Scientist: Which surface does the binder cover on the TfoX N-terminal domain-containing protein from Chloroflexota? Here are the sequences.
Target: MPEMPKFTKSSAEVVERFRAALDRHAAPDLVLKPMFGYQCAWINGNMATGLFADEWWVRVSEPDRDALLALPGAHPFEPMPGRSMGRYVVLPPDVAAGTADLDAWLTKAFEFTRSMPPKVK
Starting design, a 68-residue minibinder: QIDPDVLRMHAGNIRHALAGQSPAMRRRLAEKLDRGELSADDIEEILRRAAEKSPTYREILRDFRELR

Modelled complex:
Amino acid sequence: MPEMPKFTKSSAEVVERFRAALDRHAAPDLVLKPMFGYQCAWINGNMATGLFADEWWVRVSEPDRDALLALPGAHPFEPMPGRSMGRYVVLPPDVAAGTADLDAWLTKAFEFTRSMPPKVK
Amino acid sequence: QIDPDVLRMHAGNIRHALAGQSPAMRRRLAEKLDRGELSADDIEEILRRAAEKSPTYREILRDFRELR
């Protein structure tokens, strides 16, 4: 019985870690604004990082995407199975659960997103 | 206008919200979704109808209206 993907709520634990990380990276241009029931961080109207169920994705440059995908446990972000989203990569669970490596990848995601044209509201 | 990446990311939730609608509405809007042609008004209509019977979709609708 194949089923369409259903909304799956993020666990309280991953939401708490996401919020704590955003607090560490607080900046005037970084806005936490939920999207379809999931946490998402925005810079100038562009998505930088967010949650989809218990997966924590980042949006990074092409070279950083290639580097991140080379780590064990990383995978392309596929919110629809079989349909990857370009520069969006799901962090390995151990990176998402840590701090130093997590903060390094978040810095790269914010740097990339800051380089993008702003979006009009 | 909604960022196309937001649509792609949440297409599954949009399609799930559409599943409870009339067959004609499902067919019309599912085709637009697959082509990436859903407007913000289309999405809000889908979510509004789903929110009538689901607190989860009521929260999603609120988030969507904040995005618009």
């Amino acid at each position: 019985m194949p089923e369409m993907p259903k909304f799956t709520k993020s666990s309280a634990e991953v939401v708490e870690r996401f919020r704590a990380a955003l607090d560490r990276h607080a900046a005037p241009d970084l806005v936490l604004k939920p999207m379809f029931g999931y946490q998402c961080a925005w810079i100038n109207g562009n998505m930088a990082t967010g949650l989809f169920a218990d997966e924590w994705w980042v949006r990074v440059s092409e070279p950083d995407r290639d580097a991140l995908l080379a780590l064990p446990g990383a995978h392309p972000f596929e919110p629809m199975p079989g349909r990857s989203m370009g520069r969006y990569v799901v962090l390995p669970p151990d990176v998402a659960a840590g701090t130093a490596d997590l903060d390094a990848w978040l810095t790269k995601a914010f740097e990339f997103t800051r380089s993008m044209p702003p979006k009009v509201k | 206008q909604i960022d196309p990446d937001v649509l792609r990311m949440h297409a599954g939730n949009i399609r799930h919200a559409l599943a409870g609608q009339s067959p004609a509405m499902r067919r019309r809007l599912a085709e637009k979704l697959d082509r990436g042609e859903l407007s913000a008004d289309d999405i809000e209509e889908i979510l509004r109808r789903a929110a009538e019977k689901s607190p989860t979709y009521r929260e999603i609708l609120r988030d969507f209206r904040e995005l618009r």

Colleague: It covers a greasy patch with charged edges. Target residues M35, F36, M47, F52, W57, F77, M85 and Y88 form most of the patch, and the loop from M1 to K9 runs alongside. Binder helix 1 crosses the middle, with M9 and H10 facing the patch and D5 pairing with target R59. Helix 4 lies over F7, F36 and the K33 region. Both the structures and the rankings here are computed predictions; nobody has measured binding.

Scientist: What does the candidate with D3R/V6T do? D3 is in the loop before helix 1, and V6 is near that helix's start.

Colleague: It ranks far worse than the starting design, which stays the best design so far. D3 forms a salt bridge with target K119, and V6 touches M35, F36 and M47. The prediction gives no dependable placement for the variant, so its new contacts can't be read. A likely factor is that D3R sets positive charge against K119, but V6T changes too, so the blame can't be divided.

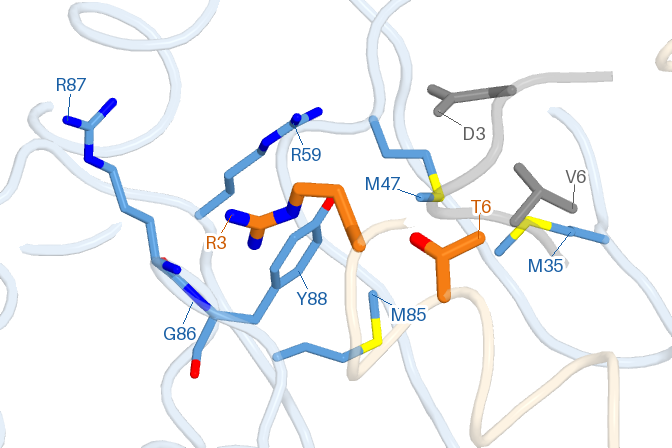
D3R/V6T laid onto the earlier design's pose, with the old side chains gray, the new ones orange and target residues including M35, M47, R59 and Y88 blue. Throughout, dashed lines are the polar contacts of just the one model drawn; some don't hold up in repeat predictions, and the text doesn't count them.

Scientist: And A11V/F64L, with A11 on helix 1 and F64 on helix 4?

Colleague: The ranking is about the same, so the starting design is kept. V11 touches target M80 just as A11 does. F64 rests on F36, a contact L64 doesn't hold, while M9 and D63 both gain M35. Those gains may offset the loss.

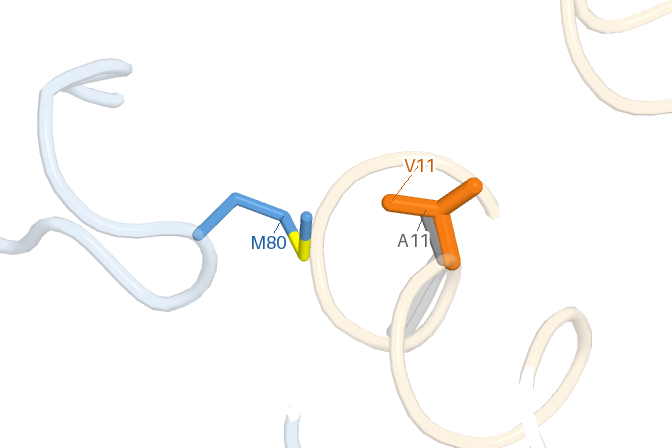
A11V beside target residue M80.

Scientist: What about H16R alone, toward the end of helix 1?

Colleague: It ranks level with the best design so far, which doesn't change. H16 touches target K6; R16 touches P5 instead. N13 loses its contact with F7 and its side-chain hydrogen bond to F7's backbone. One local contact seems to be traded for another, with no clear net effect.

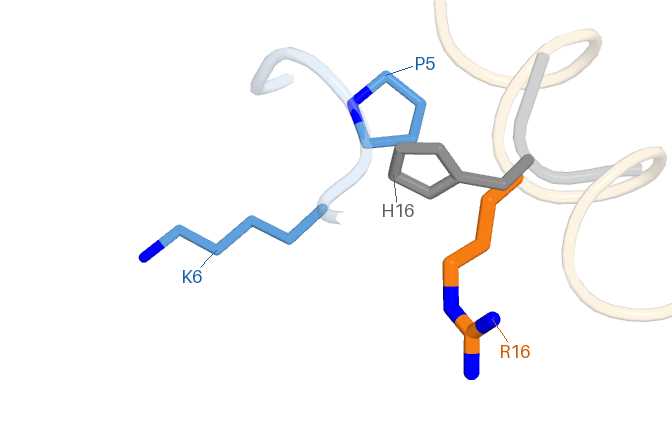
H16R near target residues P5 and K6.

Scientist: Now R15Y/T56R/E66A: one edit on helix 1, two on helix 4.

Colleague: This candidate is a better predicted binder and becomes the best design so far, so all its edits carry forward. R15 touches target M4, while Y15 reaches both M1 and M4. R56 keeps T56's contact with F7, and position 66 stays only marginally near K33. The broad aromatic ring of Y15 plausibly suits the methionines, though the edits come together and none can be credited alone.

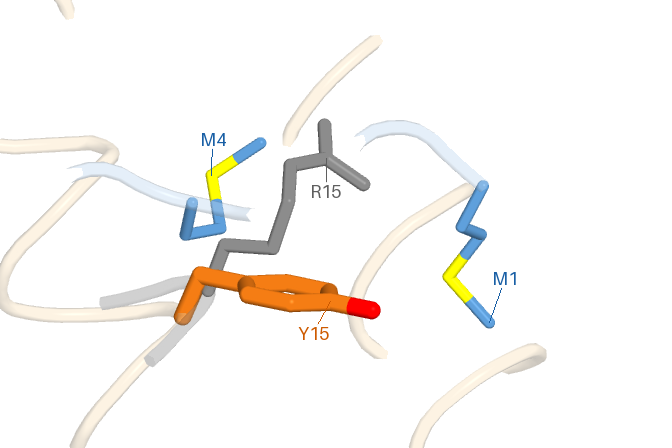
R15Y beside target residues M1 and M4.

Scientist: What happens with H10L/R27F, on helices 1 and 2?

Colleague: It ranks worse, so the best design so far stands. H10 lies against M35, F36, Y38 and F52 of the target; L10 keeps F36, picks up F7 and loses the rest. Position 27 has no lasting target contact either way. The binder also shifts, and M9 loses F52. Leucine lacks histidine's polar ring, which may matter here, but R27F isn't separated out.

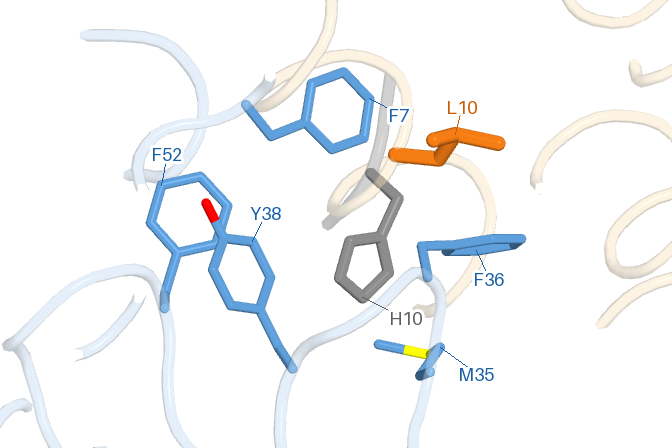
H10L among target residues F7, M35, F36, Y38 and F52.

Scientist: And I14M/H16M, both on helix 1?

Colleague: No real change in rank, and the best design so far is kept. M14 holds I14's contact with target F36. H16 touches M4, P5 and K6 and hydrogen-bonds to P5's backbone, whereas M16 holds none of this. The contacts don't explain why that loss goes unpunished.

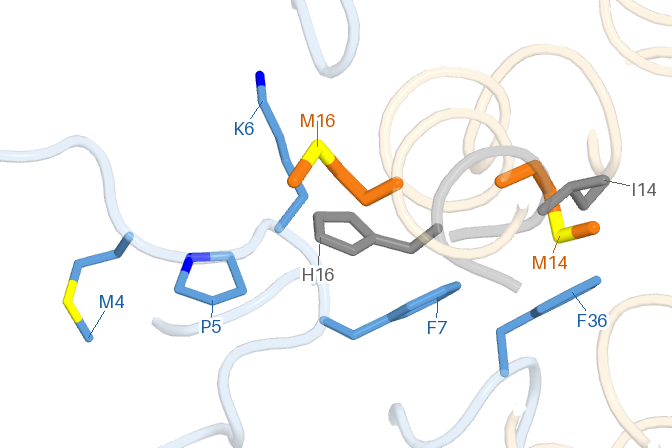
I14M/H16M near target residues M4, P5, K6, F7 and F36.

Scientist: Does R56K, a single edit on helix 4, matter?

Colleague: Hardly: it ranks about equal, and R56 stays. R56 rests on target F7, and K56 doesn't. Both side chains are positively charged, so the edit leaves the charge alone, and the F7 contact by itself appears dispensable.

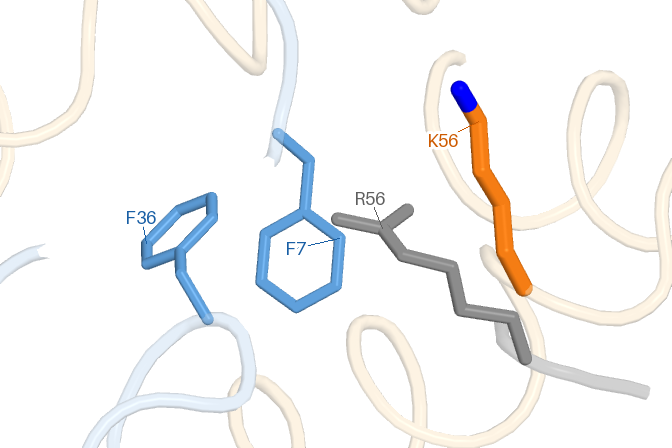
R56K near target residues F7 and F36.

Scientist: How about H10Y/L47M/D63R, spread over helices 1, 3 and 4?

Colleague: It is a far poorer predicted binder, and the best design so far is unchanged. H10 sits among M35, F36, Y38 and F52, L47 touches F36, and D63 touches P34. The variant has no trustworthy placement to compare. D63R puts positive charge near target K33, a plausible handicap, but any of the edits could be responsible.

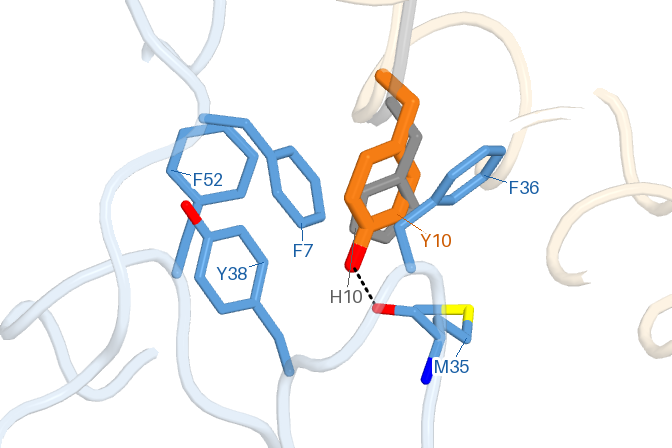
H10Y among target residues F7, M35, F36, Y38 and F52.

Scientist: Then H10Y/N13Y/Y15R, all on helix 1?

Colleague: That ranks worse, so none of it is kept. Y10 keeps M35 and F36 and hydrogen-bonds to F36's backbone, but loses Y38 and F52. Y13 spreads from F36 to Y38, F52, F77 and P79, and R15 swaps M1 and M4 for M80. The binder shifts, with M9 losing F52 and F64 losing F36. The bulk of the added tyrosines may force that shift, so extra contacts at one position needn't help overall.

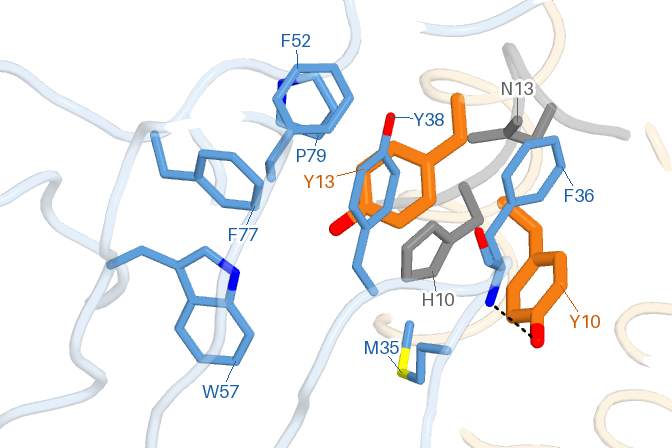
H10Y/N13Y near target residues M35, F36, Y38, F52, W57, F77 and P79.

Scientist: What does D5Y/Y15F do on helix 1?

Colleague: It ranks far worse, leaving the best design so far in place. D5 makes a salt bridge with target R59, hydrogen-bonds to Y88 and touches M85; Y15 touches M1 and M4. The variant's placement is too uncertain to read. Tyrosine can't supply the negative charge facing R59, a likely reason, though Y15F may contribute.

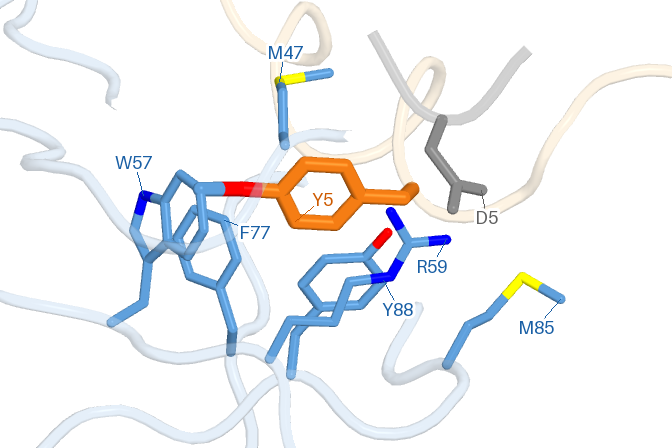
D5Y near target residues M47, W57, R59, F77, M85 and Y88.

Scientist: And D5S/H10N/H16F?

Colleague: Again far worse in the ranking, with no edit carried forward. D5 has the R59 salt bridge, H10 its bed of M35, F36, Y38 and F52, and H16 its contacts with M4, P5 and K6. No reliable pose shows what replaces them. Serine, like tyrosine, removes the charge that pairs with R59, but three edits are mixed here.

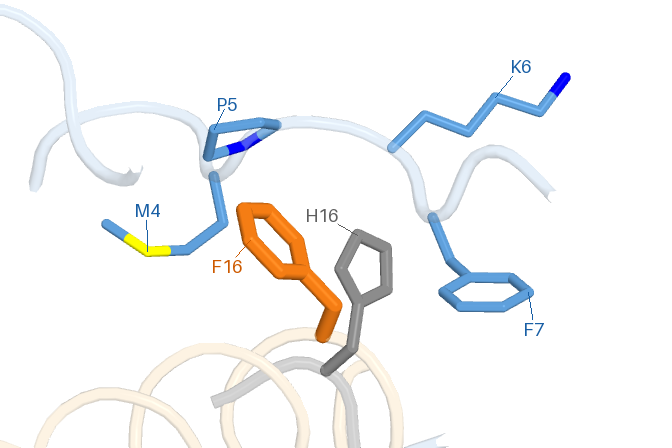
H16F laid onto the earlier design's pose, near target residues M4, P5, K6 and F7.

Scientist: What about M9K/D34N, on helices 1 and 2?

Colleague: This candidate is a much poorer predicted binder, so M9 and D34 stay. M9 sits in the greasy heart of the site, against M35, M47, F52, W57, F77, M85 and Y88. D34 only grazes R83. The variant's pose is unreliable, but a charged lysine is a poor match for so hydrophobic a pocket, which probably weighs heavily.

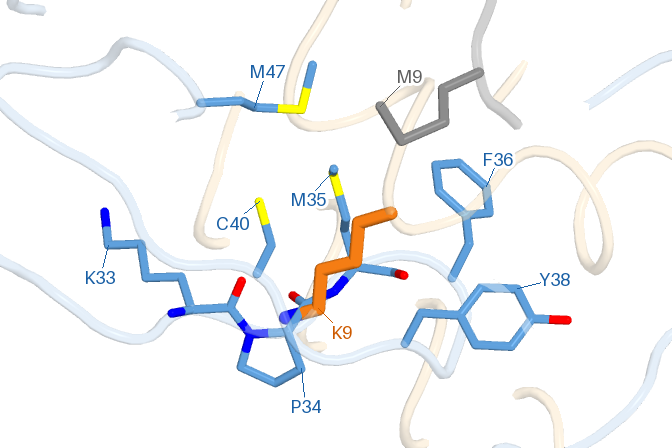
M9K laid onto the earlier design's pose, with target residues including K33, M35, F36, Y38 and M47.

Scientist: M9Y/H16E keeps an aromatic, uncharged residue at position 9. How does it do?

Colleague: It also ranks far worse, and the best design so far holds. M9 has the same hydrophobic surroundings, and H16 touches M4, P5 and K6. With no firm placement, the new contacts are unknown. Tyrosine's rigid ring may not fit where flexible methionine does, though H16E could share the blame.

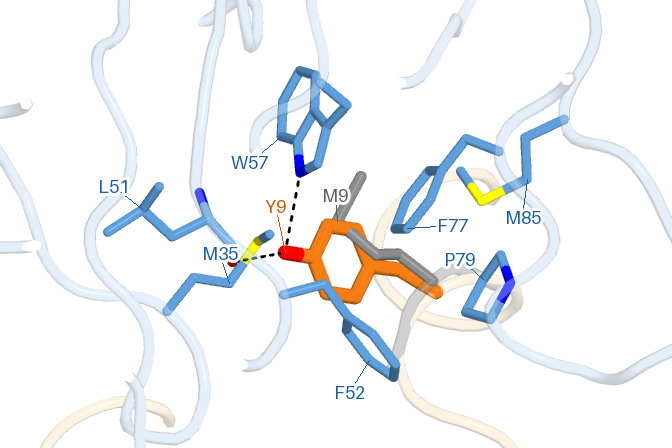
M9Y near target residues M35, L51, F52, W57, F77, P79 and M85.

Scientist: And N13Q, alone on helix 1?

Colleague: It ranks better and becomes the best design so far, with Q13 carried forward. N13 touches target F36; Q13 touches F7 and F36, and its side chain hydrogen-bonds to F36's backbone. R56 gains K9 and a side-chain hydrogen bond to G37's backbone, while H10 loses Y38. Glutamine keeps asparagine's amide on a longer arm, which probably helps it reach, and here the edit stands alone.

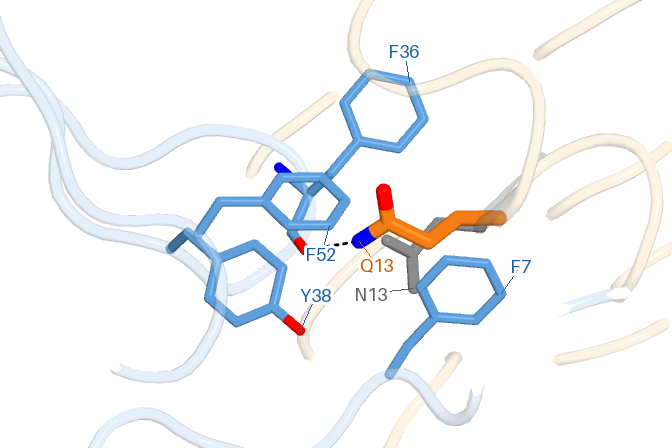
N13Q near target residues F7, F36, Y38 and F52.

Scientist: What of H16R/L67N, at the ends of helices 1 and 4?

Colleague: It is a better predicted binder still, so both edits join the best design so far. H16 touches F7; R16 adds M4 and a side-chain hydrogen bond to P5's backbone. L67 touches K33, M35 and W42. N67 gives up W42 but hydrogen-bonds to K33 and to P34's backbone. A polar side chain plausibly suits this loop edge, though the two edits aren't separated.

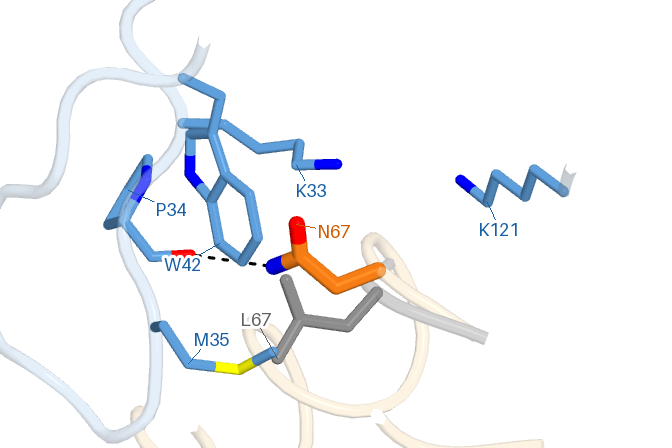
L67N near target residues K33, P34, M35, W42 and K121.

Scientist: Then L47Y/E59M, on helices 3 and 4?

Colleague: That ranks far worse, and neither edit is kept. Y47 still touches target F36, as L47 does, but M59 loses E59's contact with G37. Elsewhere, D34 loses its salt bridge with R83 and R56 loses K9. Those losses may contribute, yet they don't fully explain so large a drop.

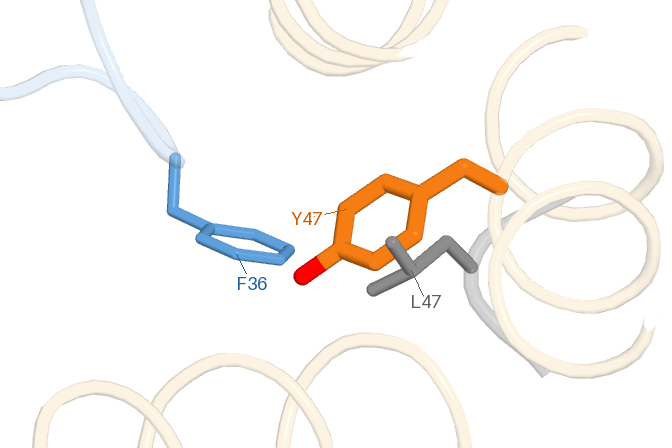
L47Y beside target residue F36.

Scientist: And V6F/Y15D/A30T?

Colleague: It ranks worse, so the best design so far stays. V6 touches M35, W42 and M47; F6 keeps M35, gains F36 and loses the others. Y15 covers M1, M4 and M80, while D15 holds none of them, and T30 loses A30's contact with M1. A small charged aspartate is an unlikely partner for methionines, but the edits again come together.

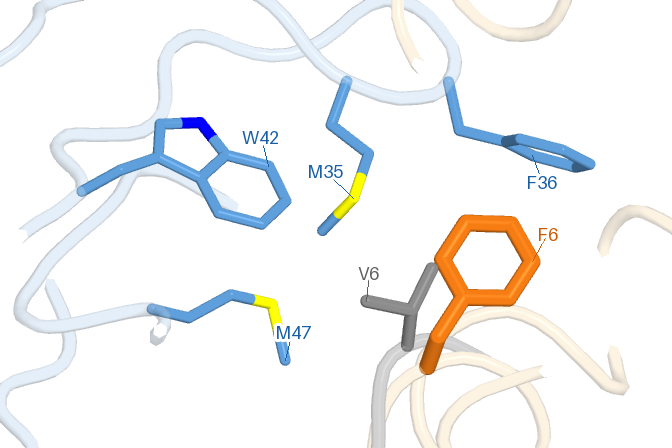
V6F near target residues M35, F36, W42 and M47.

Scientist: Which design is the overall best, then?

Colleague: The one with R15Y, T56R, E66A, N13Q, H16R and L67N. It ranks far better than the starting design, and its predicted interface is confident.
Final design: QIDPDVLRMHAGQIYRALAGQSPAMRRRLAEKLDRGELSADDIEEILRRAAEKSPRYREILRDFRANR

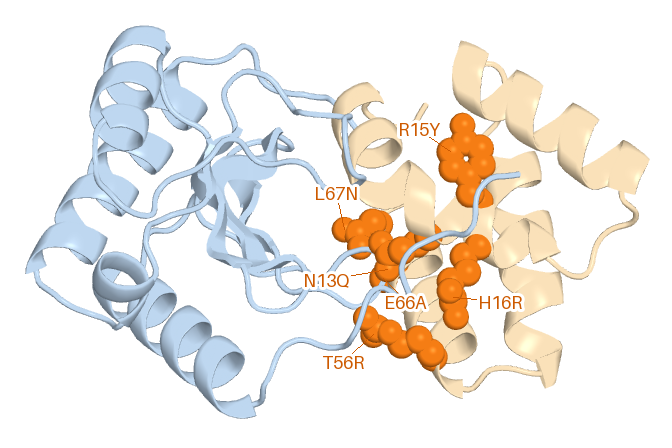
The whole final complex, with the target pale blue, the binder pale orange and the side chains that differ from the start shown as orange spheres.

Scientist: What does this target want from a binder?

Colleague: The predictions favor a flexible, greasy side chain at M9, over the pocket of M47, F52, W57, F77, M85 and Y88; candidates with lysine or tyrosine there rank far worse. They favor negative charge at D5 facing R59, and at D3 facing K119. H10 is best left alone, since every candidate that changes it ranks lower. V6 suits a small hydrophobic residue. All these warnings come from combined edits, so they are leads, not proofs.

At position 13, glutamine is the clearest gain, because it is tested alone; tyrosine there appears only in a poorer combination. Y15 looks well matched to M1, M4 and M80, and candidates replacing it with arginine, phenylalanine or aspartate all rank lower, though always alongside other edits. Position 16 is more tolerant: arginine is neutral alone and sits in a better candidate with L67N. Near K33 and P34, polar N67 looks favorable, and D63 is safer kept than reversed in charge. At position 56, arginine and lysine rank about equally.

The broad advice is to fill the greasy center without crowding it, match charges at the rim, and use polar side chains that can reach the loop backbone.